# Mutating a nanobody against an EFTu/EF1A C-terminal domain-containing protein

The surface this nanobody covers is a patch of strands and loops with hydrophobic side chains, bordered by charged residues and a short helix. It belongs to the translation elongation factor EFTu/EF1A C-terminal domain-containing protein from Gammaproteobacteria.

Target sequence: MPVEDKWYSIKVEAIVSLLPASESGRVNGITSGYRPNHNFGGPENVEMRMGQITVQNNEWITPGESKPVKIHFIMPDGYVVDLFPGLIWRIQEGGNLVGSGKITKLISSDVPVN

Starting nanobody: QVQLVESGGGLVQAGGSLRLSCAASGYTDSIFVIGWFRQAPGKEREGVAAMFWDGSSSLYADSVKGRFTISRDKGKNTVYLQMDSLKPEDTATYYCAALLKDPDGRLSQQWGQGTQVTVSS

All structures here are modeled, so every effect on binding is a prediction and not a measurement. Numbering runs sequentially along each chain, without an antibody scheme. Each mutant is made from and compared with the parent sequence, the best design at that point.

## The three CDR loops

What does S108P, a proline in the binder's CDR3, do to the complex?

Result: The calculation strongly disfavors it. Ser108 only grazes target Val113 and Asn114, yet the mutant cannot be placed reliably on the target. Such light contacts do not explain the loss; proline may restrict a backbone shape the loop needs.

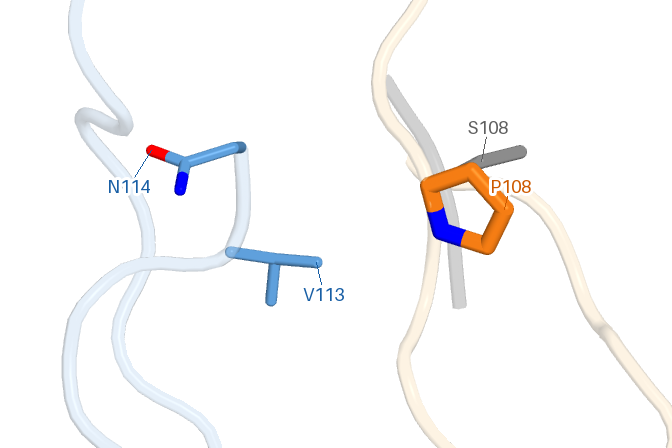
S108P near target Val113 and Asn114, with the old side chain gray, the new one orange and target residues blue. Dashes in these pictures mark polar contacts in a single prediction; only those that persist from model to model count as bonds in the text.

How does S57Y, an aromatic ring in CDR2, compare?

Result: The mutant ranks lower. Ser57 brushes target Arg35, Pro36, Asn37 and Met50, whereas tyrosine lies against Asn37, Met48, Arg49 and Met50 and hydrogen-bonds to the Met48 backbone. Other contacts form too, but binder Leu59 leaves target Met50 and binder Lys65 leaves target Val46. The rearrangement may cost more than the ring gains.

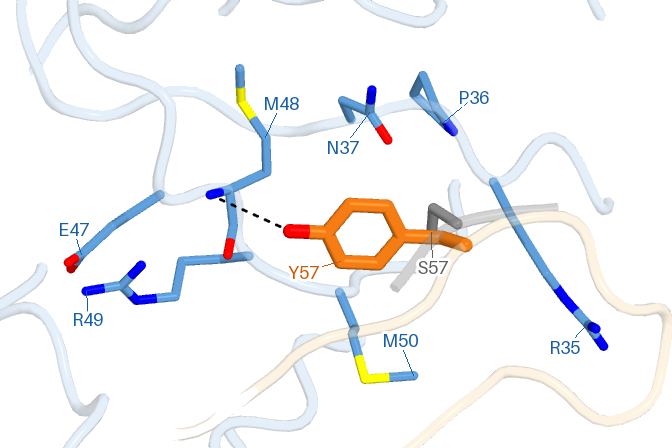
S57Y with target Arg35 to Asn37 and Glu47 to Met50.

What happens when F32L trades a CDR1 ring for a branched chain?

Result: Predicted affinity is far lower. Phe32 rests against target Arg35 and Ile74, and with leucine no convincing binding mode emerges. Hydrophobicity alone seems insufficient; the ring's reach or flat face may matter.

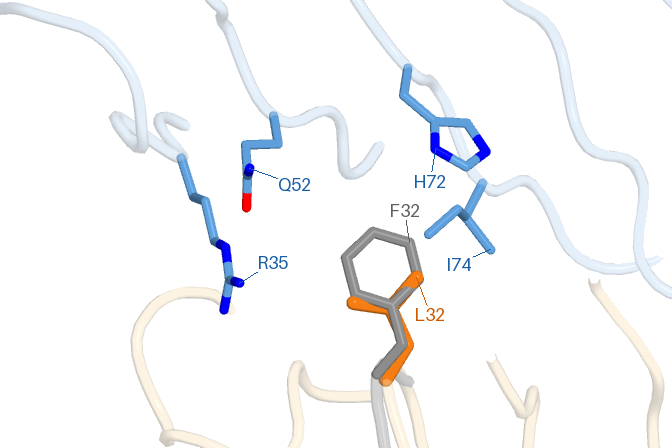
F32L beside target Arg35, Gln52, His72 and Ile74.

And V33P, at the next CDR1 position?

Result: It is predicted to destabilize the complex severely. Val33 meets the hydrophobic cluster of target Trp7, Met50 and Ile74, while the mutant's placement is uncertain. Proline is similar in size, but it removes a backbone hydrogen-bond donor and may distort the loop.

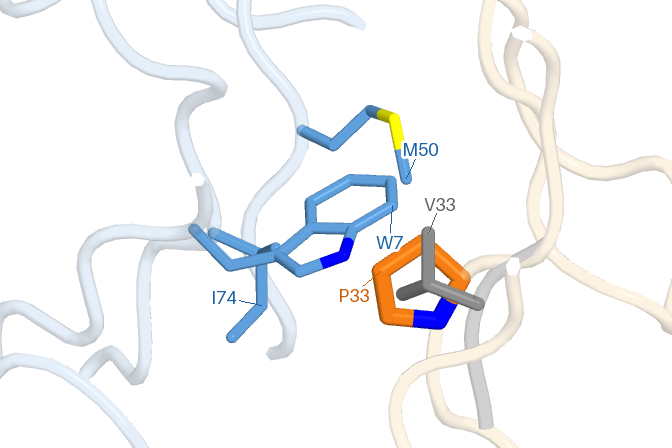
V33P laid onto the earlier design's pose, with target Trp7, Met50 and Ile74.

How does the calculation treat L59Y in CDR2?

Result: It is strongly favored, and Tyr59 joins the parent sequence. Leucine touches target Met50 and Pro76. Tyrosine keeps both, reaches Glu47, Arg49 and Asp77, and hydrogen-bonds to Asp77. A ring with a polar tip plausibly suits this border between hydrophobic and charged surface.

Elsewhere, binder Glu44 gains a salt bridge to target Lys6, binder Arg45 meets the same lysine, and binder Ala50 reaches target Met50. Binder Gly47 and Ala61 lose their contacts with target Tyr79.

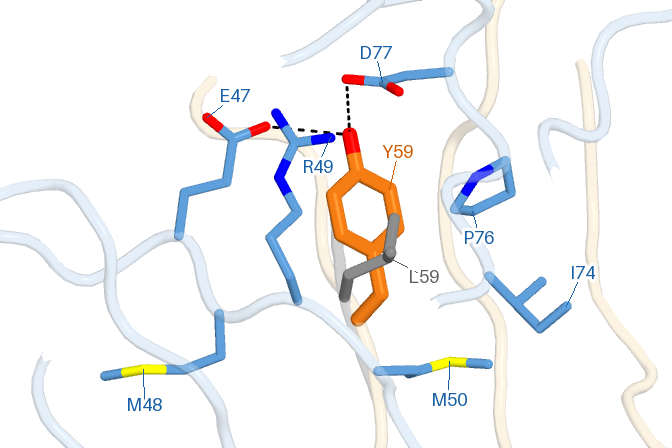
L59Y among target Glu47 to Met50, Ile74, Pro76 and Asp77.

## Around target Trp7

What follows when G35I gives a CDR1 glycine a side chain?

Result: The mutant scores far below the parent sequence. Binder Gly35 makes only glancing contact with target Trp7, and isoleucine yields no dependable model of the complex. The space beside the glycine may be room that the tryptophan needs.

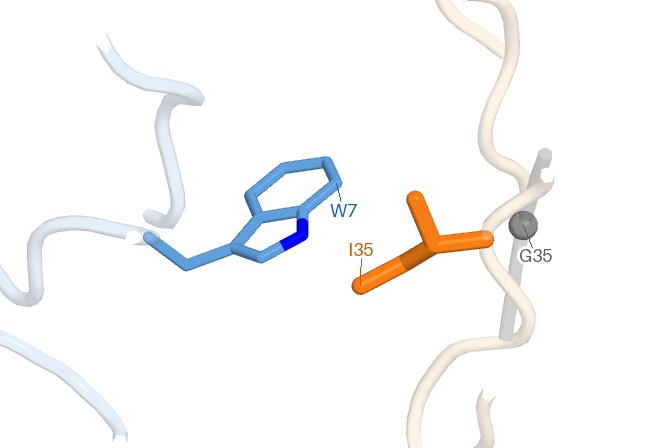
G35I next to target Trp7.

How does L99W, a larger hydrophobic residue in CDR3, fare?

Result: It ranks much lower. Leu99 fits against target Trp7, Ile74 and Pro112, but the tryptophan mutant finds no well-defined position. Its rigid double ring is probably too bulky for this spot.

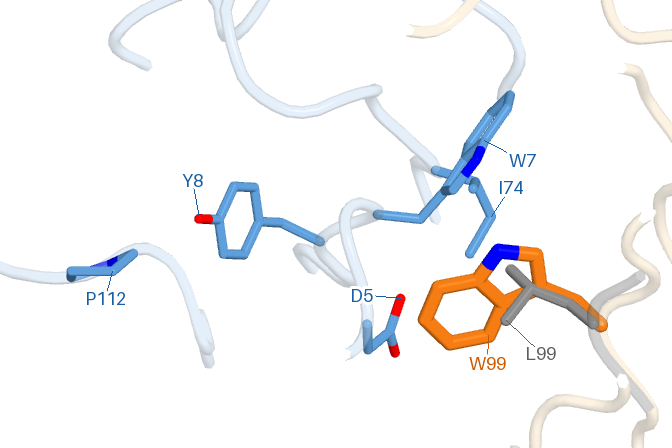
L99W with target Asp5, Trp7, Tyr8, Ile74 and Pro112.

## CDR2 along target Arg35 and Met50

What is the effect of S56Q, a longer polar side chain in CDR2?

Result: Predicted affinity is higher, and Gln56 is carried forward. Serine simply leans on target Arg35; glutamine does so while also hydrogen-bonding to the backbone of target Gly33 and Arg35. Binder Asp54 now nestles against that arginine too. These gains apparently outweigh losing the links from binder Glu44, Ala50 and Gln109 to target Lys6, Met50 and Asp5, respectively.

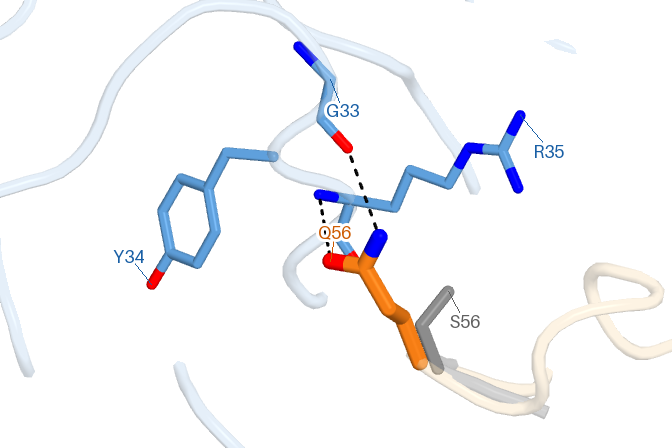
S56Q alongside target Gly33, Tyr34 and Arg35.

What does D54E do, lengthening a CDR2 side chain while keeping its charge?

Result: The calculation disfavors it heavily. Asp54 lies against target Arg35 and forms a salt bridge with it, whereas Glu54 makes only a backbone hydrogen bond to that residue. Binder Gln56 also loses its hold on target Gly33 and Arg35, and new contacts with target Met50 and Tyr79 do not compensate. The extra methylene seems to push the polar network out of register.

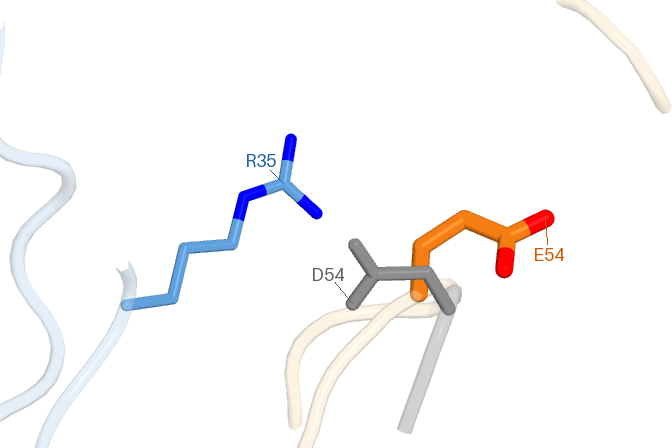
D54E facing target Arg35.

What about D54Q, a neutral amide at the same position?

Result: Predicted affinity falls sharply. Glutamine cannot reproduce the salt bridge from binder Asp54 to target Arg35, and no reliable arrangement of the complex appears. Charge and length change together, so this mutant cannot separate their effects.

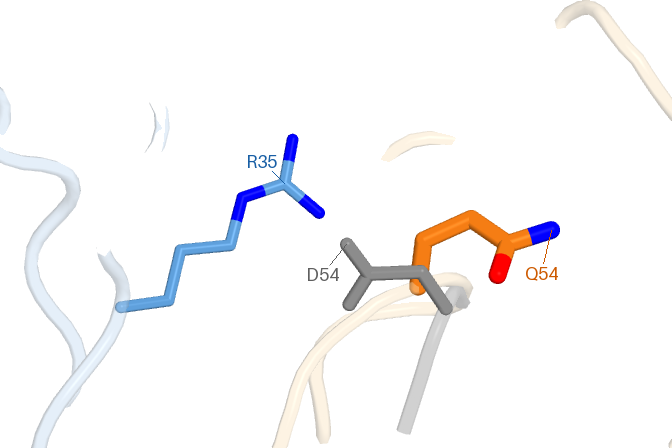
D54Q with target Arg35.

Where does Q56T, a short, branched polar residue in CDR2, rank?

Result: It ranks far below the parent sequence. Threonine still touches target Arg35 but lacks glutamine's hydrogen bonds to the Gly33 and Arg35 backbone. Binder Tyr59 also loses its bond to target Asp77. With both serine and threonine behind glutamine, reaching the backbone looks like the requirement.

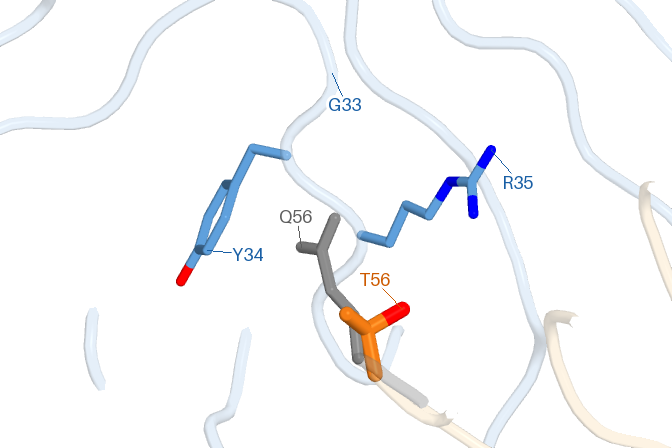
Q56T beside target Gly33, Tyr34 and Arg35.

How does the complex respond to S57V in CDR2?

Result: A large destabilization is predicted. In the current parent sequence, Ser57 hydrogen-bonds to the backbone of target Arg35; with valine, the binding geometry is unresolved. Valine has no hydroxyl and adds a branch. Taken with the tyrosine result, this suggests that a small polar residue fits best.

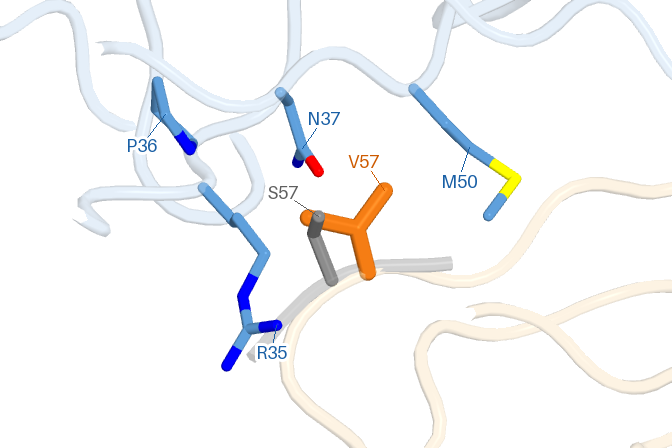
S57V near target Arg35, Pro36, Asn37 and Met50.

What comes of Y59R, which puts a positive CDR2 residue near acidic target side chains?

Result: This mutant scores far lower. Tyr59 now hydrogen-bonds to target Glu47 and Asp77 while covering Met50 and Pro76, and arginine gives no trustworthy bound structure. Complementary charge apparently cannot replace a ring with a hydroxyl, a combination that leucine also lacks.

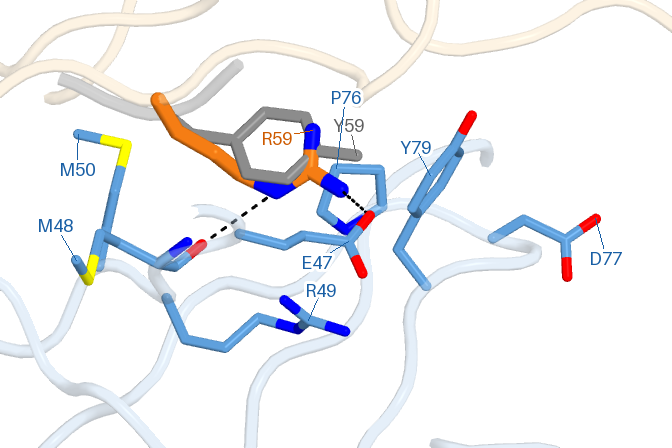
Y59R among target Glu47 to Met50, Pro76, Asp77 and Tyr79.

## The hydrophobic patch and its rim

How does L99M, a more flexible chain in CDR3, compare?

Result: Predicted affinity is lower. Methionine touches target Trp7, Ile74 and Pro112 just as leucine does, so its own contacts do not explain the drop. The cost may be indirect: binder Leu107 slips off target Pro112, and binder Tyr59 loses its hydrogen bond to target Asp77.

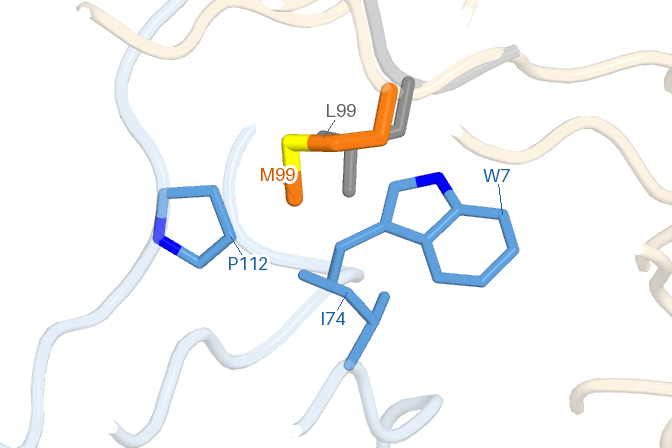
L99M against target Trp7, Ile74 and Pro112.

What happens when F52W enlarges a CDR2 ring?

Result: The mutation is predicted to stabilize the complex and enters the parent sequence. Phe52 covers target Arg35, Met50 and Gly51. Tryptophan keeps these and extends to Gln52 and Ile74, although binder Phe32 gives up target Arg35. Having no side chain, target Gly51 probably leaves room for the broader ring.

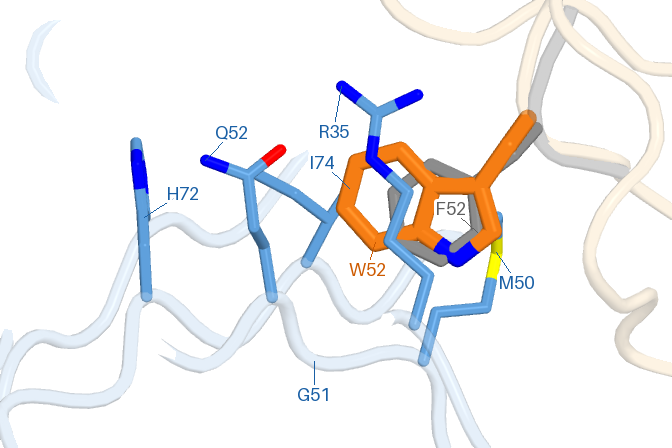
F52W with target Arg35, Met50, Gly51, Gln52, His72 and Ile74.

How does A97Y, at the base of CDR3, fare?

Result: It is strongly disfavored by the calculation. The methyl group of Ala97 already touches target Trp7, and the tyrosine mutant cannot be positioned with confidence. Crowding of the tryptophan is a likely cause.

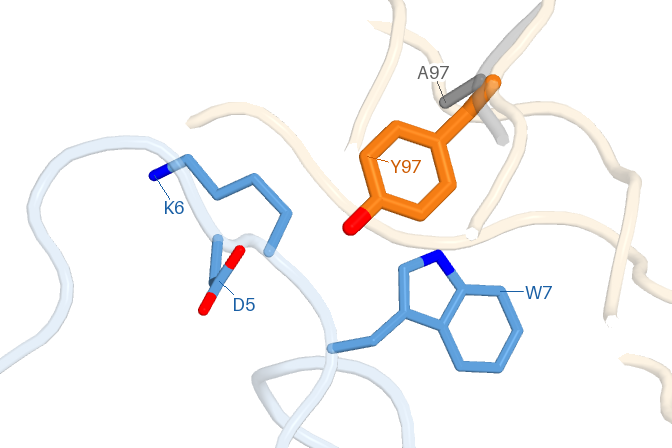
A97Y beside target Asp5, Lys6 and Trp7.

What does G35Y, an aromatic residue in CDR1, do?

Result: It scores far below the parent sequence. Binder Gly35 scarcely meets target Trp7, and tyrosine, like isoleucine, leaves the bound structure in doubt. Aromatic and aliphatic bulk fare alike, which points to a lack of space.

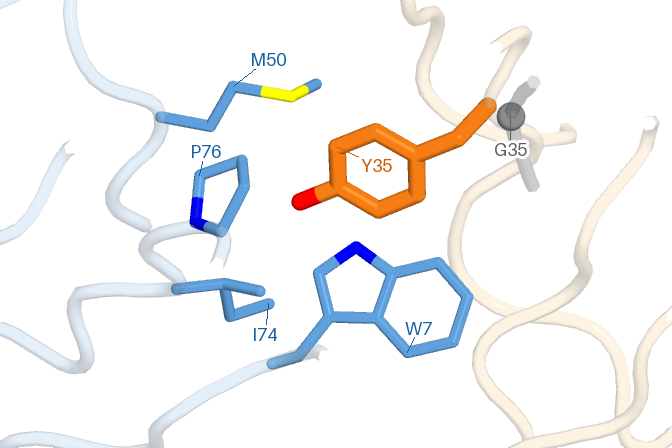
G35Y near target Trp7, Met50, Ile74 and Pro76.

And D54N, which keeps the shape of the CDR2 aspartate without its charge?

Result: Predicted affinity is much lower. Asp54 pairs with target Arg35, whereas asparagine produces no credible complex. Together with the glutamate and glutamine mutants, this implies that both negative charge and short length matter.

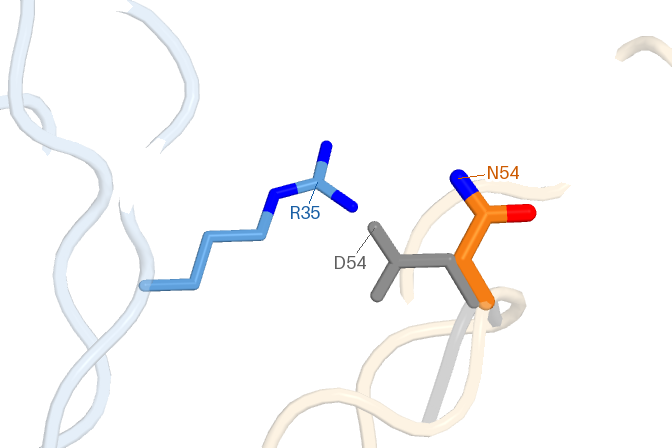
D54N laid onto the earlier design's pose, with target Arg35.

## The whole interface

The best design carries L59Y, S56Q and F52W. It ranks far above the starting nanobody, and its interface is predicted with confidence.

Final sequence: QVQLVESGGGLVQAGGSLRLSCAASGYTDSIFVIGWFRQAPGKEREGVAAMWWDGQSSYYADSVKGRFTISRDKGKNTVYLQMDSLKPEDTATYYCAALLKDPDGRLSQQWGQGTQVTVSS

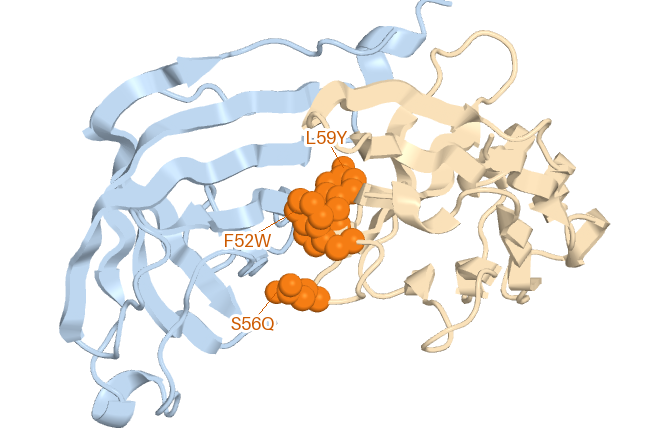
The final complex, with the target pale blue, the binder pale orange and the side chains that differ from the start as orange spheres.

What does this target want from a binder?

The predictions favor a closely fitted CDR2. Binder Trp52 spreads a broad ring over target Arg35, Met50, Gly51, Gln52 and Ile74. Binder Tyr59 supplies a ring for target Met50 and Pro76 and a polar tip for the acidic rim, bonding to target Glu47 in the final model. Around target Arg35, the preferred binder residues are a short acid at 54 for the salt bridge, with a long amide at 56 and a small hydroxyl residue at 57 for backbone hydrogen bonds.

Around target Trp7 and Ile74, the calculation prefers the binder's existing residues to every replacement tried: aromatic Phe32, compact Val33, branched Leu99, and tiny Gly35 and Ala97. It disfavors bulk at binder positions 35, 57, 97 and 99, proline at 33 or 108, a short side chain at 56, arginine at 59, and lengthening or neutralizing Asp54.